# Shaping a nanobody against bacterial glutaredoxin

A tyrosine, lying with a proline between two cysteines, is the landmark of this site on bacterial glutaredoxin. The binder is a nanobody, a single antibody domain with three variable loops: CDR1, CDR2 and CDR3. All structures and binding effects here are predicted by computation, not measured.

Target sequence: MENLILYYKPTCPYCKKVQRFMGKNGIDIEMRNIDENESIKNELIEKGGKNQVPCLLIEGKAMYESSDIIDYLKENLVK

Starting nanobody: QLQLQESGPGLVKPSETLSLTCTVSGGSVTARNVLWGWIRQPPGKGLEWIGHIDSSGRTEYEPSLENRVTISVDTSKNQFSLKLSSVTAADTAVYYCARFEEGYGSEHRGQGTLVTVSS

In silico complex, binder last:
């Protein structure tokens, strides 16, 4: 079982693209809103290296870019 | 340097249409691989995405607002606009225009303008 966390913010259309894909495919992973408080944003920067969303944290390793994240989810959670 | 400036009435009566314009300088509304759109923040609440338009005129809107929102572009004035119909007090918020870049979750926002819906 992989430990997956999706970092996002509500105003990001690329984050909404990932979330829509997850909803269509019944994918339910841990979500963290970086606008909720500063500690969540700092966590993203520390673990991912930059203040950018969407970011999928896969076993502690950051994956950026909504299209790459969707491809990962499709290949690993939808097969 | 890209600059975004909101303009429009700060007070709108219930049931009427909220109308705002964003003037873009230091860039073009016809730029490829970017999205032009609107965000709002109701008092005491978080930021909400309203919708956006791309360089080909394709729009996407927040589903809960979709029936009341129109976003359009005026290339001759280098502007884009928001119309939100049938407003209520719940639509009172600070409204921001924004540029969203393809492949990134970052946006460049204007200064914001408060729109109050009140009799």
């Amino acid at each position: 079982m992989e430990n997956l966390i999706l970092y996002y913010k509500p105003t990001c259309p690329y984050c909404k693209k990932v979330q829509r894909f997850m909803g269509k495919n019944g994918i339910d992973i841990e979500m963290r809103n970086i606008d909720e408080n500063e500690s969540i944003k700092n966590e993203l920067i520390e673990k991912g290296g930059k203040n950018q969303v969407p970011c999928l944290l896969i076993e502690g390793k950051a994956m950026y870019e909504s299209s790459d994240i969707i491809d990962y989810l499709k290949e690993n959670l939808v097969k | 340097q890209l600059q975004l400036q909101e303009s429009g009435p700060g007070l709108v009566k219930p049931s009427e249409t909220l109308s705002l314009t964003c003037t873009v300088s230091g860039g073009s509304v016809t730029a490829r691989n970017v999205l032009w759109g609107w965000i709002r923040q109701p008092p005491g609440k978080g930021l909400e995405w309203i919708g956006h338009i791309d360089s080909s005129g394709r729009t996407e809107y927040e589903p809960s607002l979709e029936n009341r929102v129109t976003i359009s572009v005026d290339t001759s004035k280098n502007q884009f606009s928001l119309k939100l119909s049938s407003v209520t007090a719940a639509d009172t918020a600070v409204y921001y225009c924004a540029r969203f870049e393809e492949g990134y979750g970052s946006e460049h926002r204007g200064q914001g303008t408060l729109v109050t819906v009140s009799s």

Numbering runs sequentially along each chain rather than following an antibody scheme. Every substitution is in the binder, and each mutant is built from and compared with the best design so far, called the working design.

## Mutant 1

Problem: What happens when p.Asn33Glu adds an acid to CDR1 and p.Glu101Lys reverses a charge in CDR3?

Solution: Predicted affinity rises, and both substitutions are kept. The starting nanobody has no reliable pose, whereas this mutant settles on the target. Both new residues only graze target Tyr14, so their contacts do not explain the gain.

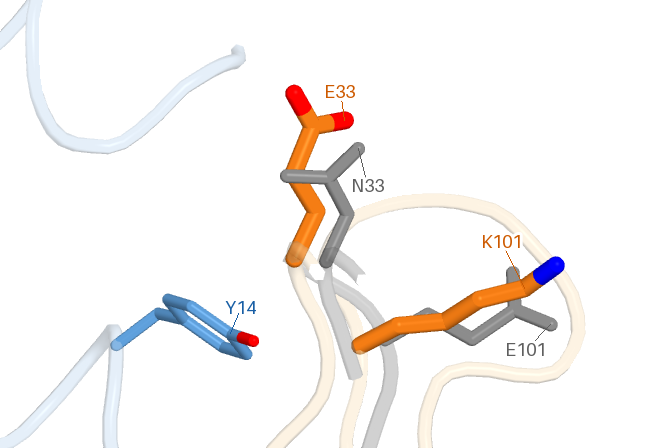
The substitutions p.Asn33Glu and p.Glu101Lys beside target Tyr14, with old side chains gray, new ones orange and target residues blue. In every panel, a dashed line is a polar contact in that particular model; the text counts only contacts that most of the models share.

## Mutant 2

Problem: How does the design fare with p.His52Ser in CDR2 and p.Phe100Thr and p.Glu102Tyr in CDR3?

Solution: Predicted affinity falls, and the pose becomes uncertain. In the working design, His52 and Phe100 rest against target Pro13, while binder Glu102 hydrogen-bonds to target Tyr14 and Ser66. Aromatic rings pack well on proline, so small polar replacements may leave it uncovered, though no substitution is tested alone.

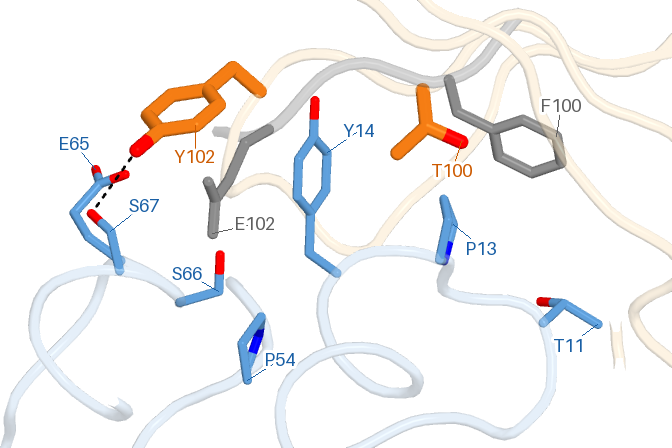
Close-up of p.Phe100Thr and p.Glu102Tyr with target Pro13, Tyr14, Glu65 and Ser66.

## Mutant 3

Problem: What follows from p.Glu60Met in CDR2 with p.Gly105Val and p.Ser106Asp in CDR3?

Solution: Predicted affinity rises, and all three join the working design. None of the old residues touches the target steadily. Now Met60 lies against target Lys16, Lys17 and Arg20, whose long carbon stems can accommodate a hydrophobic neighbor. Binder Val105 makes a backbone hydrogen bond to target Lys9 and meets target Asn51, while binder Asp106 forms a salt bridge with that same lysine. Framework Trp49 also gains contact with target Pro13. Any of these could contribute.

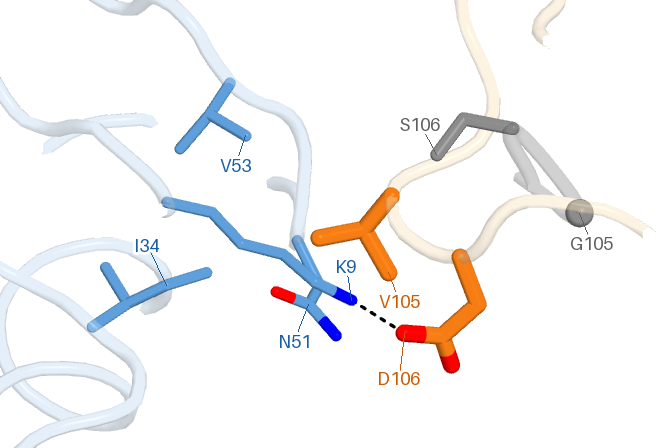
The substitutions p.Gly105Val and p.Ser106Asp near target Lys9 and Asn51, with the old binder laid onto the new pose.

## Mutant 4

Problem: What if two acids turn hydrophobic, through p.Glu33Ile in CDR1 and p.Asp106Ile in CDR3?

Solution: Predicted affinity falls sharply, and no dependable pose remains. Binder Glu33 only brushes target Tyr14, but binder Asp106 pairs with target Lys9. Isoleucine cannot form that salt bridge, which makes position 106 the likelier cause.

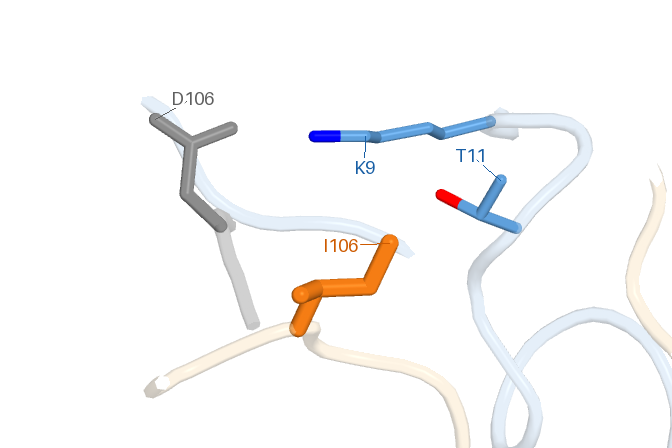
The p.Asp106Ile substitution near target Lys9 and Thr11, with the mutant laid onto the earlier pose.

## Mutant 5

Problem: What comes of restoring the CDR2 acid with p.Met60Glu while making p.Lys101Tyr in CDR3?

Solution: There is a large fall in predicted affinity, with no clear placement of the binder. Glutamate might seem suited to target Lys16, Lys17 and Arg20, yet it made no steady contact earlier, whereas methionine packs against them. Losing that packing may hurt, as may replacing binder Lys101, which skims target Tyr14.

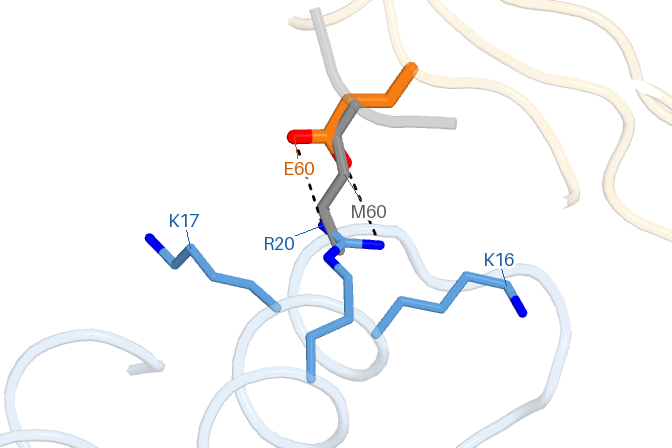
Close-up of p.Met60Glu with target Lys16, Lys17 and Arg20.

## Mutant 6

Problem: In CDR3, p.Glu102Asp shortens one acid and p.Asp106Asn neutralizes another. What is the effect?

Solution: Predicted affinity falls. Binder Asp102 still hydrogen-bonds to target Tyr14 and Ser66, but loses glutamate's packing on target Glu65 and its bond to the Ser66 backbone. At binder position 106, the salt bridge to target Lys9 becomes a hydrogen bond. Binder Glu107 also releases target Thr11, although binder Val105 gains target Gln52. Both reach and charge plausibly matter.

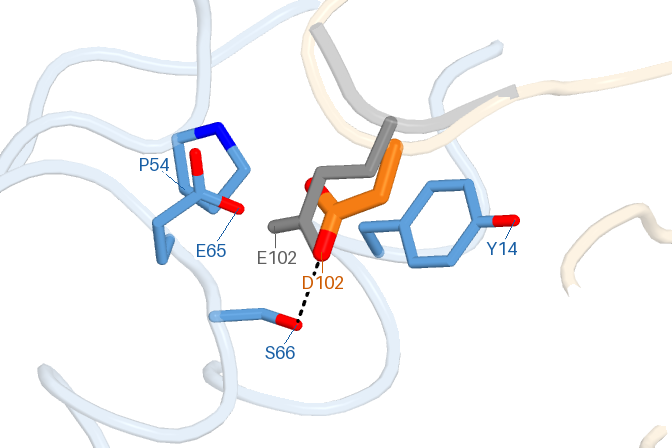
The p.Glu102Asp substitution among target Tyr14, Pro54, Glu65 and Ser66.

## Mutant 7

Problem: What does p.Gly103Thr, alone in CDR3, do?

Solution: Predicted affinity rises greatly, and Thr103 is carried forward. Old and new residues alike make only glancing contact with target Gln52, so contacts do not account for the result. One possibility is that branched threonine steadies a loop that glycine leaves flexible.

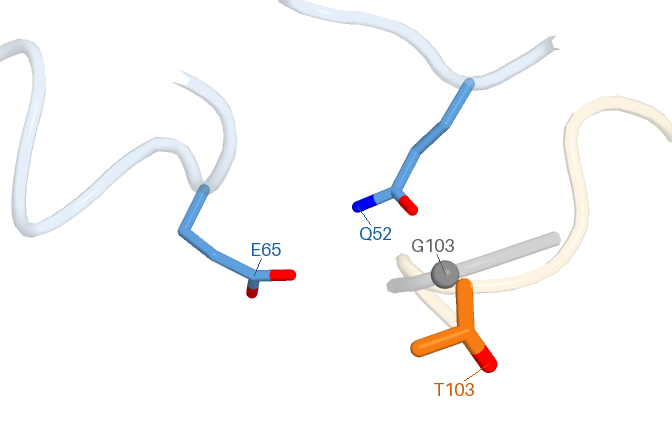
Close-up of p.Gly103Thr with target Gln52 and Glu65.

## Mutant 8

Problem: How does a larger ring in CDR3, p.Phe100Trp, compare?

Solution: Predicted affinity is essentially unchanged, so Phe100 stays. Tryptophan preserves the packing on target Pro13 and the backbone hydrogen bond to target Tyr14, and adds a bond to the backbone of target Thr11. An extra hydrogen bond need not pay, perhaps because its partners must give up water.

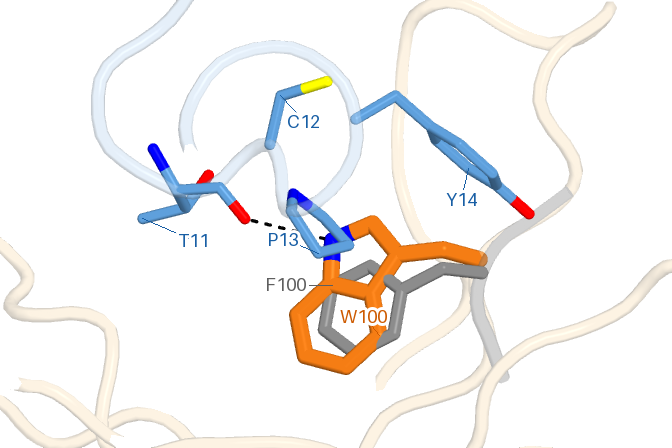
The p.Phe100Trp substitution beside target Thr11, Cys12, Pro13 and Tyr14.

## Mutant 9

Problem: What results from pairing p.Thr103Asn with p.Asp106Leu in CDR3?

Solution: Predicted affinity falls steeply, leaving the pose unresolved. Leucine cannot replace aspartate's salt bridge to target Lys9. The mutant also surrenders Thr103, which helped on its own despite scarcely touching target Gln52, so either loss could be responsible.

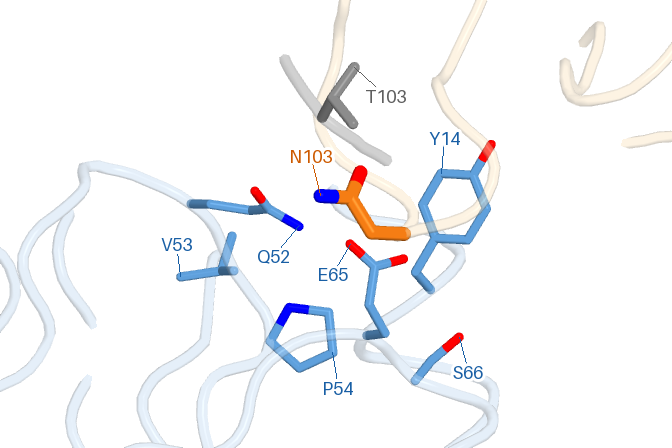
The p.Thr103Asn substitution, overlaid on the earlier pose, with target Tyr14, Gln52 and Glu65.

## Mutant 10

Problem: What happens with p.Leu35Ile in CDR1, p.Tyr61Thr in CDR2 and p.Phe100Tyr in CDR3?

Solution: Predicted affinity falls a long way, and no trustworthy pose emerges. Binder Leu35 and Phe100 ordinarily meet target Pro13 and Tyr14, while binder Tyr61 just reaches target Arg20. Altered branching or an added hydroxyl might disturb the packing around the proline, but the effects cannot be separated.

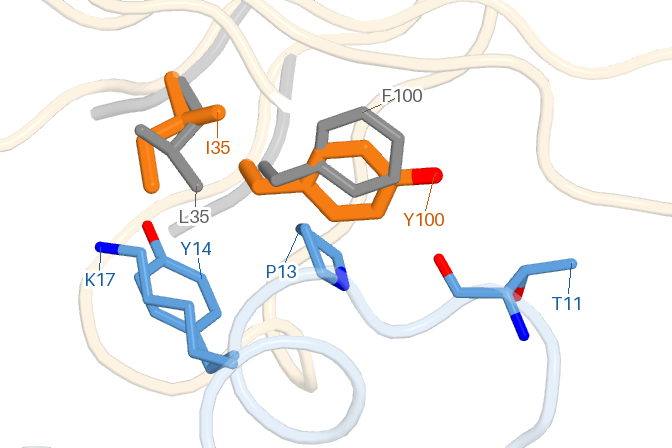
The substitutions p.Leu35Ile and p.Phe100Tyr, laid onto the earlier pose, with target Thr11, Pro13, Tyr14 and Lys17.

## Mutant 11

Problem: What if CDR3 exchanges two acids through p.Glu102Ser and p.Glu107Leu?

Solution: Predicted affinity falls heavily, and the binder cannot be placed with confidence. Its Glu102 spans target Tyr14, Glu65 and Ser66, and its Glu107 makes a salt bridge with target Lys9 and a hydrogen bond to target Thr11. Serine is probably too short for the first role, and leucine lacks the polar group for the second.

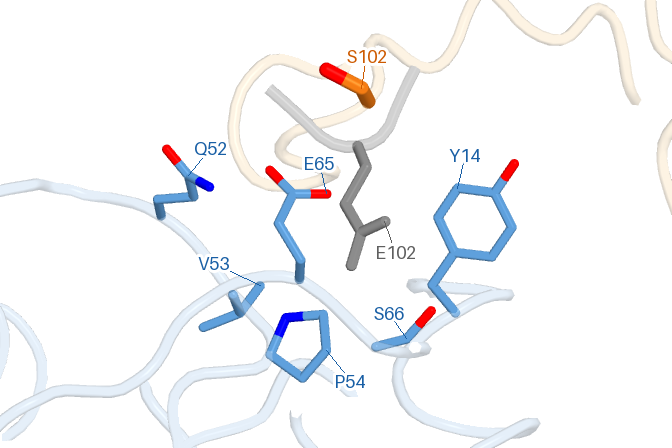
Close-up of p.Glu102Ser with target Tyr14, Glu65 and Ser66.

## Mutant 12

Problem: How do p.Val34Phe in CDR1 and p.Glu102Ile and p.Val105Leu in CDR3 play out?

Solution: The fall in predicted affinity is large, with no settled pose. Isoleucine removes an acid from beside target Glu65, but its side chain cannot hydrogen-bond to target Ser66. Extra bulk may also be awkward at binder Val34, which grazes target Tyr14, or binder Val105, which touches target Lys9 and Asn51.

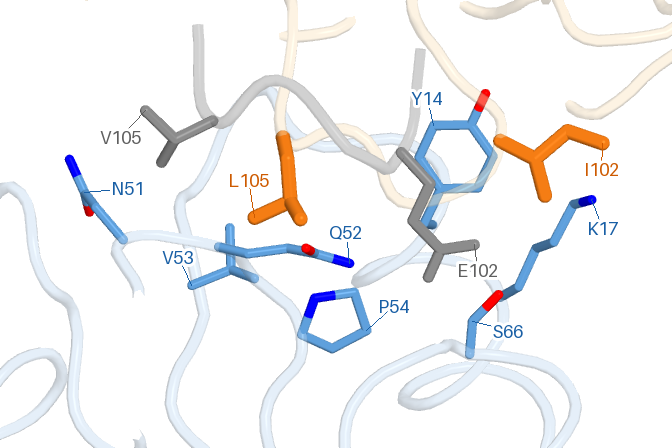
The substitutions p.Glu102Ile and p.Val105Leu, overlaid on the earlier pose, with target Tyr14, Asn51 and Ser66.

## Mutant 13

Problem: What does p.Val34Tyr in CDR1 do by itself?

Solution: Predicted affinity falls sharply. Valine hardly touches target Tyr14 and tyrosine makes no steady contact, yet the pose shifts. Binder Leu35 leaves target Pro13 and Tyr14, and binder Trp49 leaves target Lys16. New contacts, from binder Met60 to target Pro13 and from binder Glu62 and Pro63 to target Arg20, apparently do not compensate. Valine may act indirectly, by positioning its neighbor Leu35.

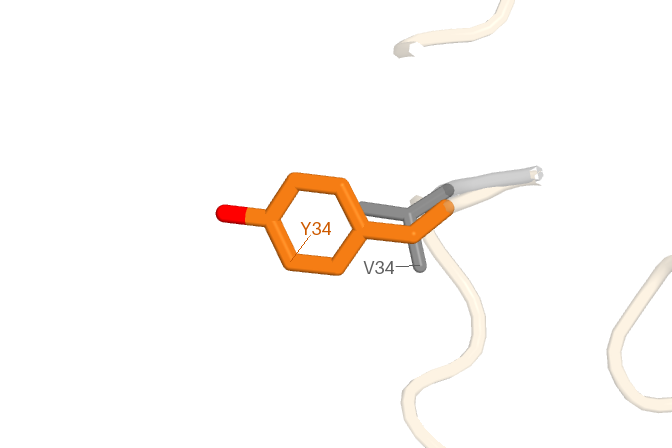
The p.Val34Tyr substitution, with the old binder laid onto the new pose and no target residue near enough to draw.

## Mutant 14

Problem: And what of p.Leu35Trp, one step along CDR1?

Solution: Predicted affinity again falls steeply, this time without a reliable pose. Leucine fits against target Pro13 and Tyr14, and the broad, rigid tryptophan ring is probably too large for that space.

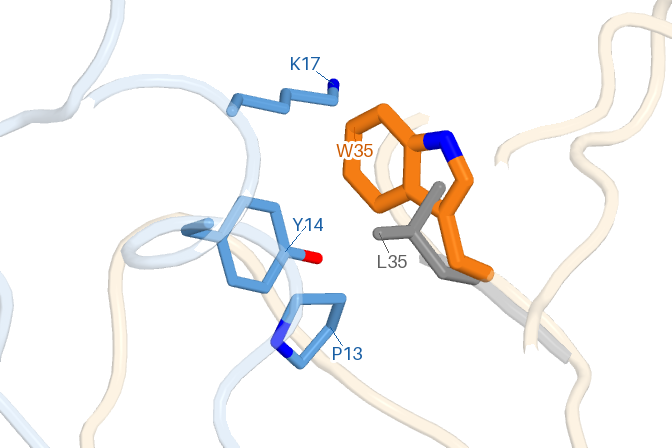
The p.Leu35Trp substitution, laid onto the earlier pose, with target Pro13, Tyr14 and Lys17.

## Mutant 15

Problem: What do two new CDR3 tyrosines, p.Glu102Tyr and p.Val105Tyr, bring?

Solution: They bring a large fall in predicted affinity and an uncertain pose. Tyrosine may be unable to reproduce glutamate's hydrogen bonds to target Ser66, or to fit where valine meets target Lys9 and Asn51.

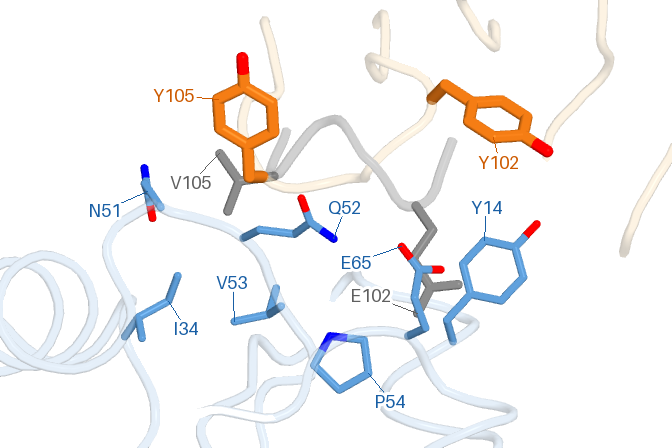
Close-up of p.Glu102Tyr and p.Val105Tyr with target Tyr14, Ile34, Asn51 and Glu65.

## Mutant 16

Problem: How do neutral polar residues, p.Asp106Gln and p.Glu107Thr, perform in CDR3?

Solution: Predicted affinity falls far below that of the working design, and no convincing pose is found. Both original acids form salt bridges with target Lys9, and the glutamate also bonds to target Thr11. Polarity without charge seems insufficient here.

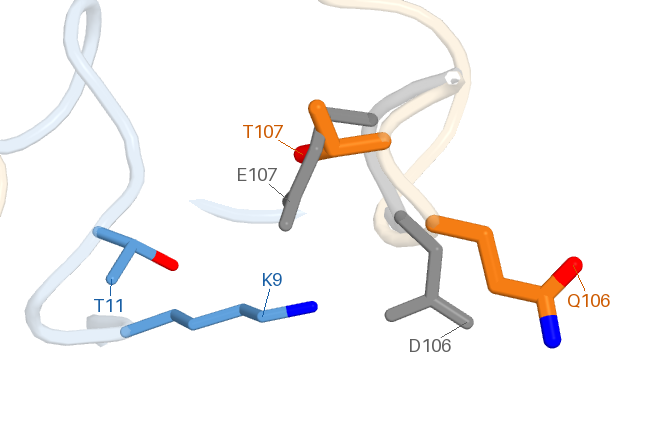
The substitutions p.Asp106Gln and p.Glu107Thr with target Lys9 and Thr11.

## Mutant 17

Problem: What happens when p.Leu35Tyr in CDR1 accompanies p.Val105Tyr in CDR3?

Solution: Predicted affinity falls greatly, and the binder moves. Its Tyr105 loses valine's backbone bond to target Lys9 but spreads over target Ile34, Lys41, Leu44, Ile45, Asn51 and Gln52. Binder Met60 trades target Lys16 for Pro13 and Tyr14, and binder Tyr104 reaches target Cys12. Meanwhile, binder Tyr35 only skims target Tyr14, and binder His52 and Trp49 release target Pro13 and Lys16, respectively. The new packing seems a poor exchange for the original fit.

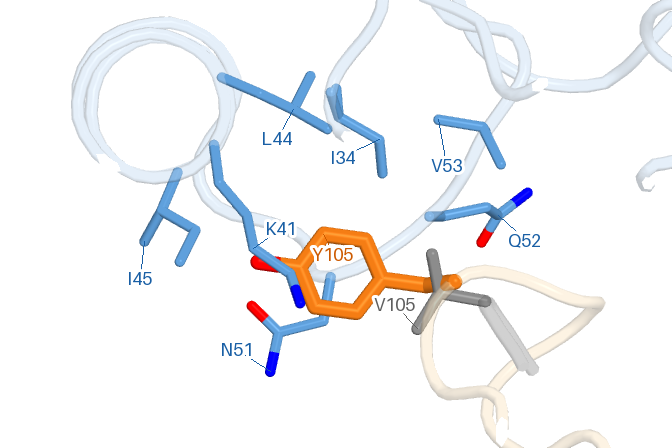
Close-up of p.Val105Tyr with target Ile34, Lys41, Leu44, Ile45 and Asn51.

## Mutant 18

Problem: What is the effect of p.Leu35Ile in CDR1 with p.Glu107Asp in CDR3?

Solution: Predicted affinity falls sharply. Isoleucine keeps leucine's contacts with target Pro13 and Tyr14. Aspartate keeps glutamate's charge but loses the salt bridge to target Lys9 and the hydrogen bond to target Thr11. Its shorter reach is the likelier cause, although isoleucine may contribute.

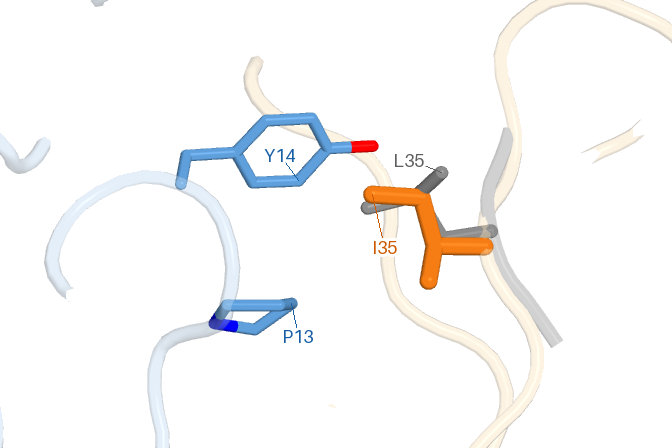
The p.Leu35Ile substitution beside target Pro13 and Tyr14.

## What this target wants

The best design is mutant 7, with predicted affinity far above the start and a confidently modelled interface. It carries p.Asn33Glu, p.Glu60Met, p.Glu101Lys, p.Gly103Thr, p.Gly105Val and p.Ser106Asp.

Final nanobody: QLQLQESGPGLVKPSETLSLTCTVSGGSVTAREVLWGWIRQPPGKGLEWIGHIDSSGRTMYEPSLENRVTISVDTSKNQFSLKLSSVTAADTAVYYCARFKETYVDEHRGQGTLVTVSS

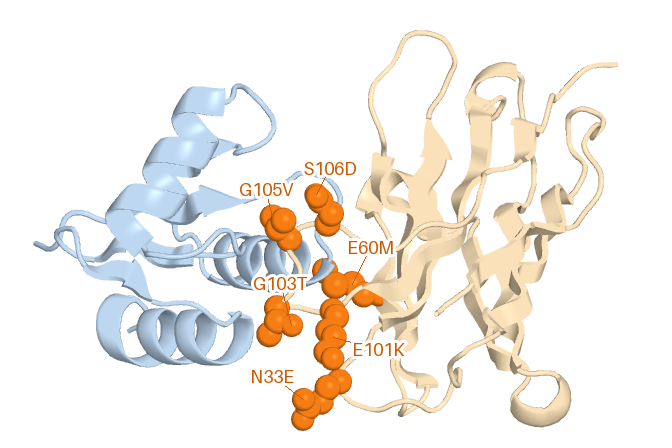
The final complex, with the target pale blue, the binder pale orange and side chains that differ from the start as orange spheres.

The predictions favor a close fit around target Pro13 and Tyr14, supplied by binder Leu35, His52 and either phenylalanine or tryptophan at 100. Framework Ile39, Leu47 and Trp49 cover target Thr11. Along target Lys16, Lys17 and Arg20, the favored design places a flexible hydrophobic methionine at binder position 60, while framework Glu62 pairs with Lys16.

In CDR3, the predictions favor Asp106 and a full-length Glu107 facing target Lys9, and glutamate at 102 reaching target Ser66 despite the like charge of target Glu65. Compact valine appears to suit binder position 105, and threonine at 103 is the only gain traced to a single substitution.

They disfavor large rings at binder positions 34 and 35. On the less direct evidence of combined substitutions, they also disfavor enlarging Val105, neutralizing Asp106, and shortening or removing the acids at 102 and 107.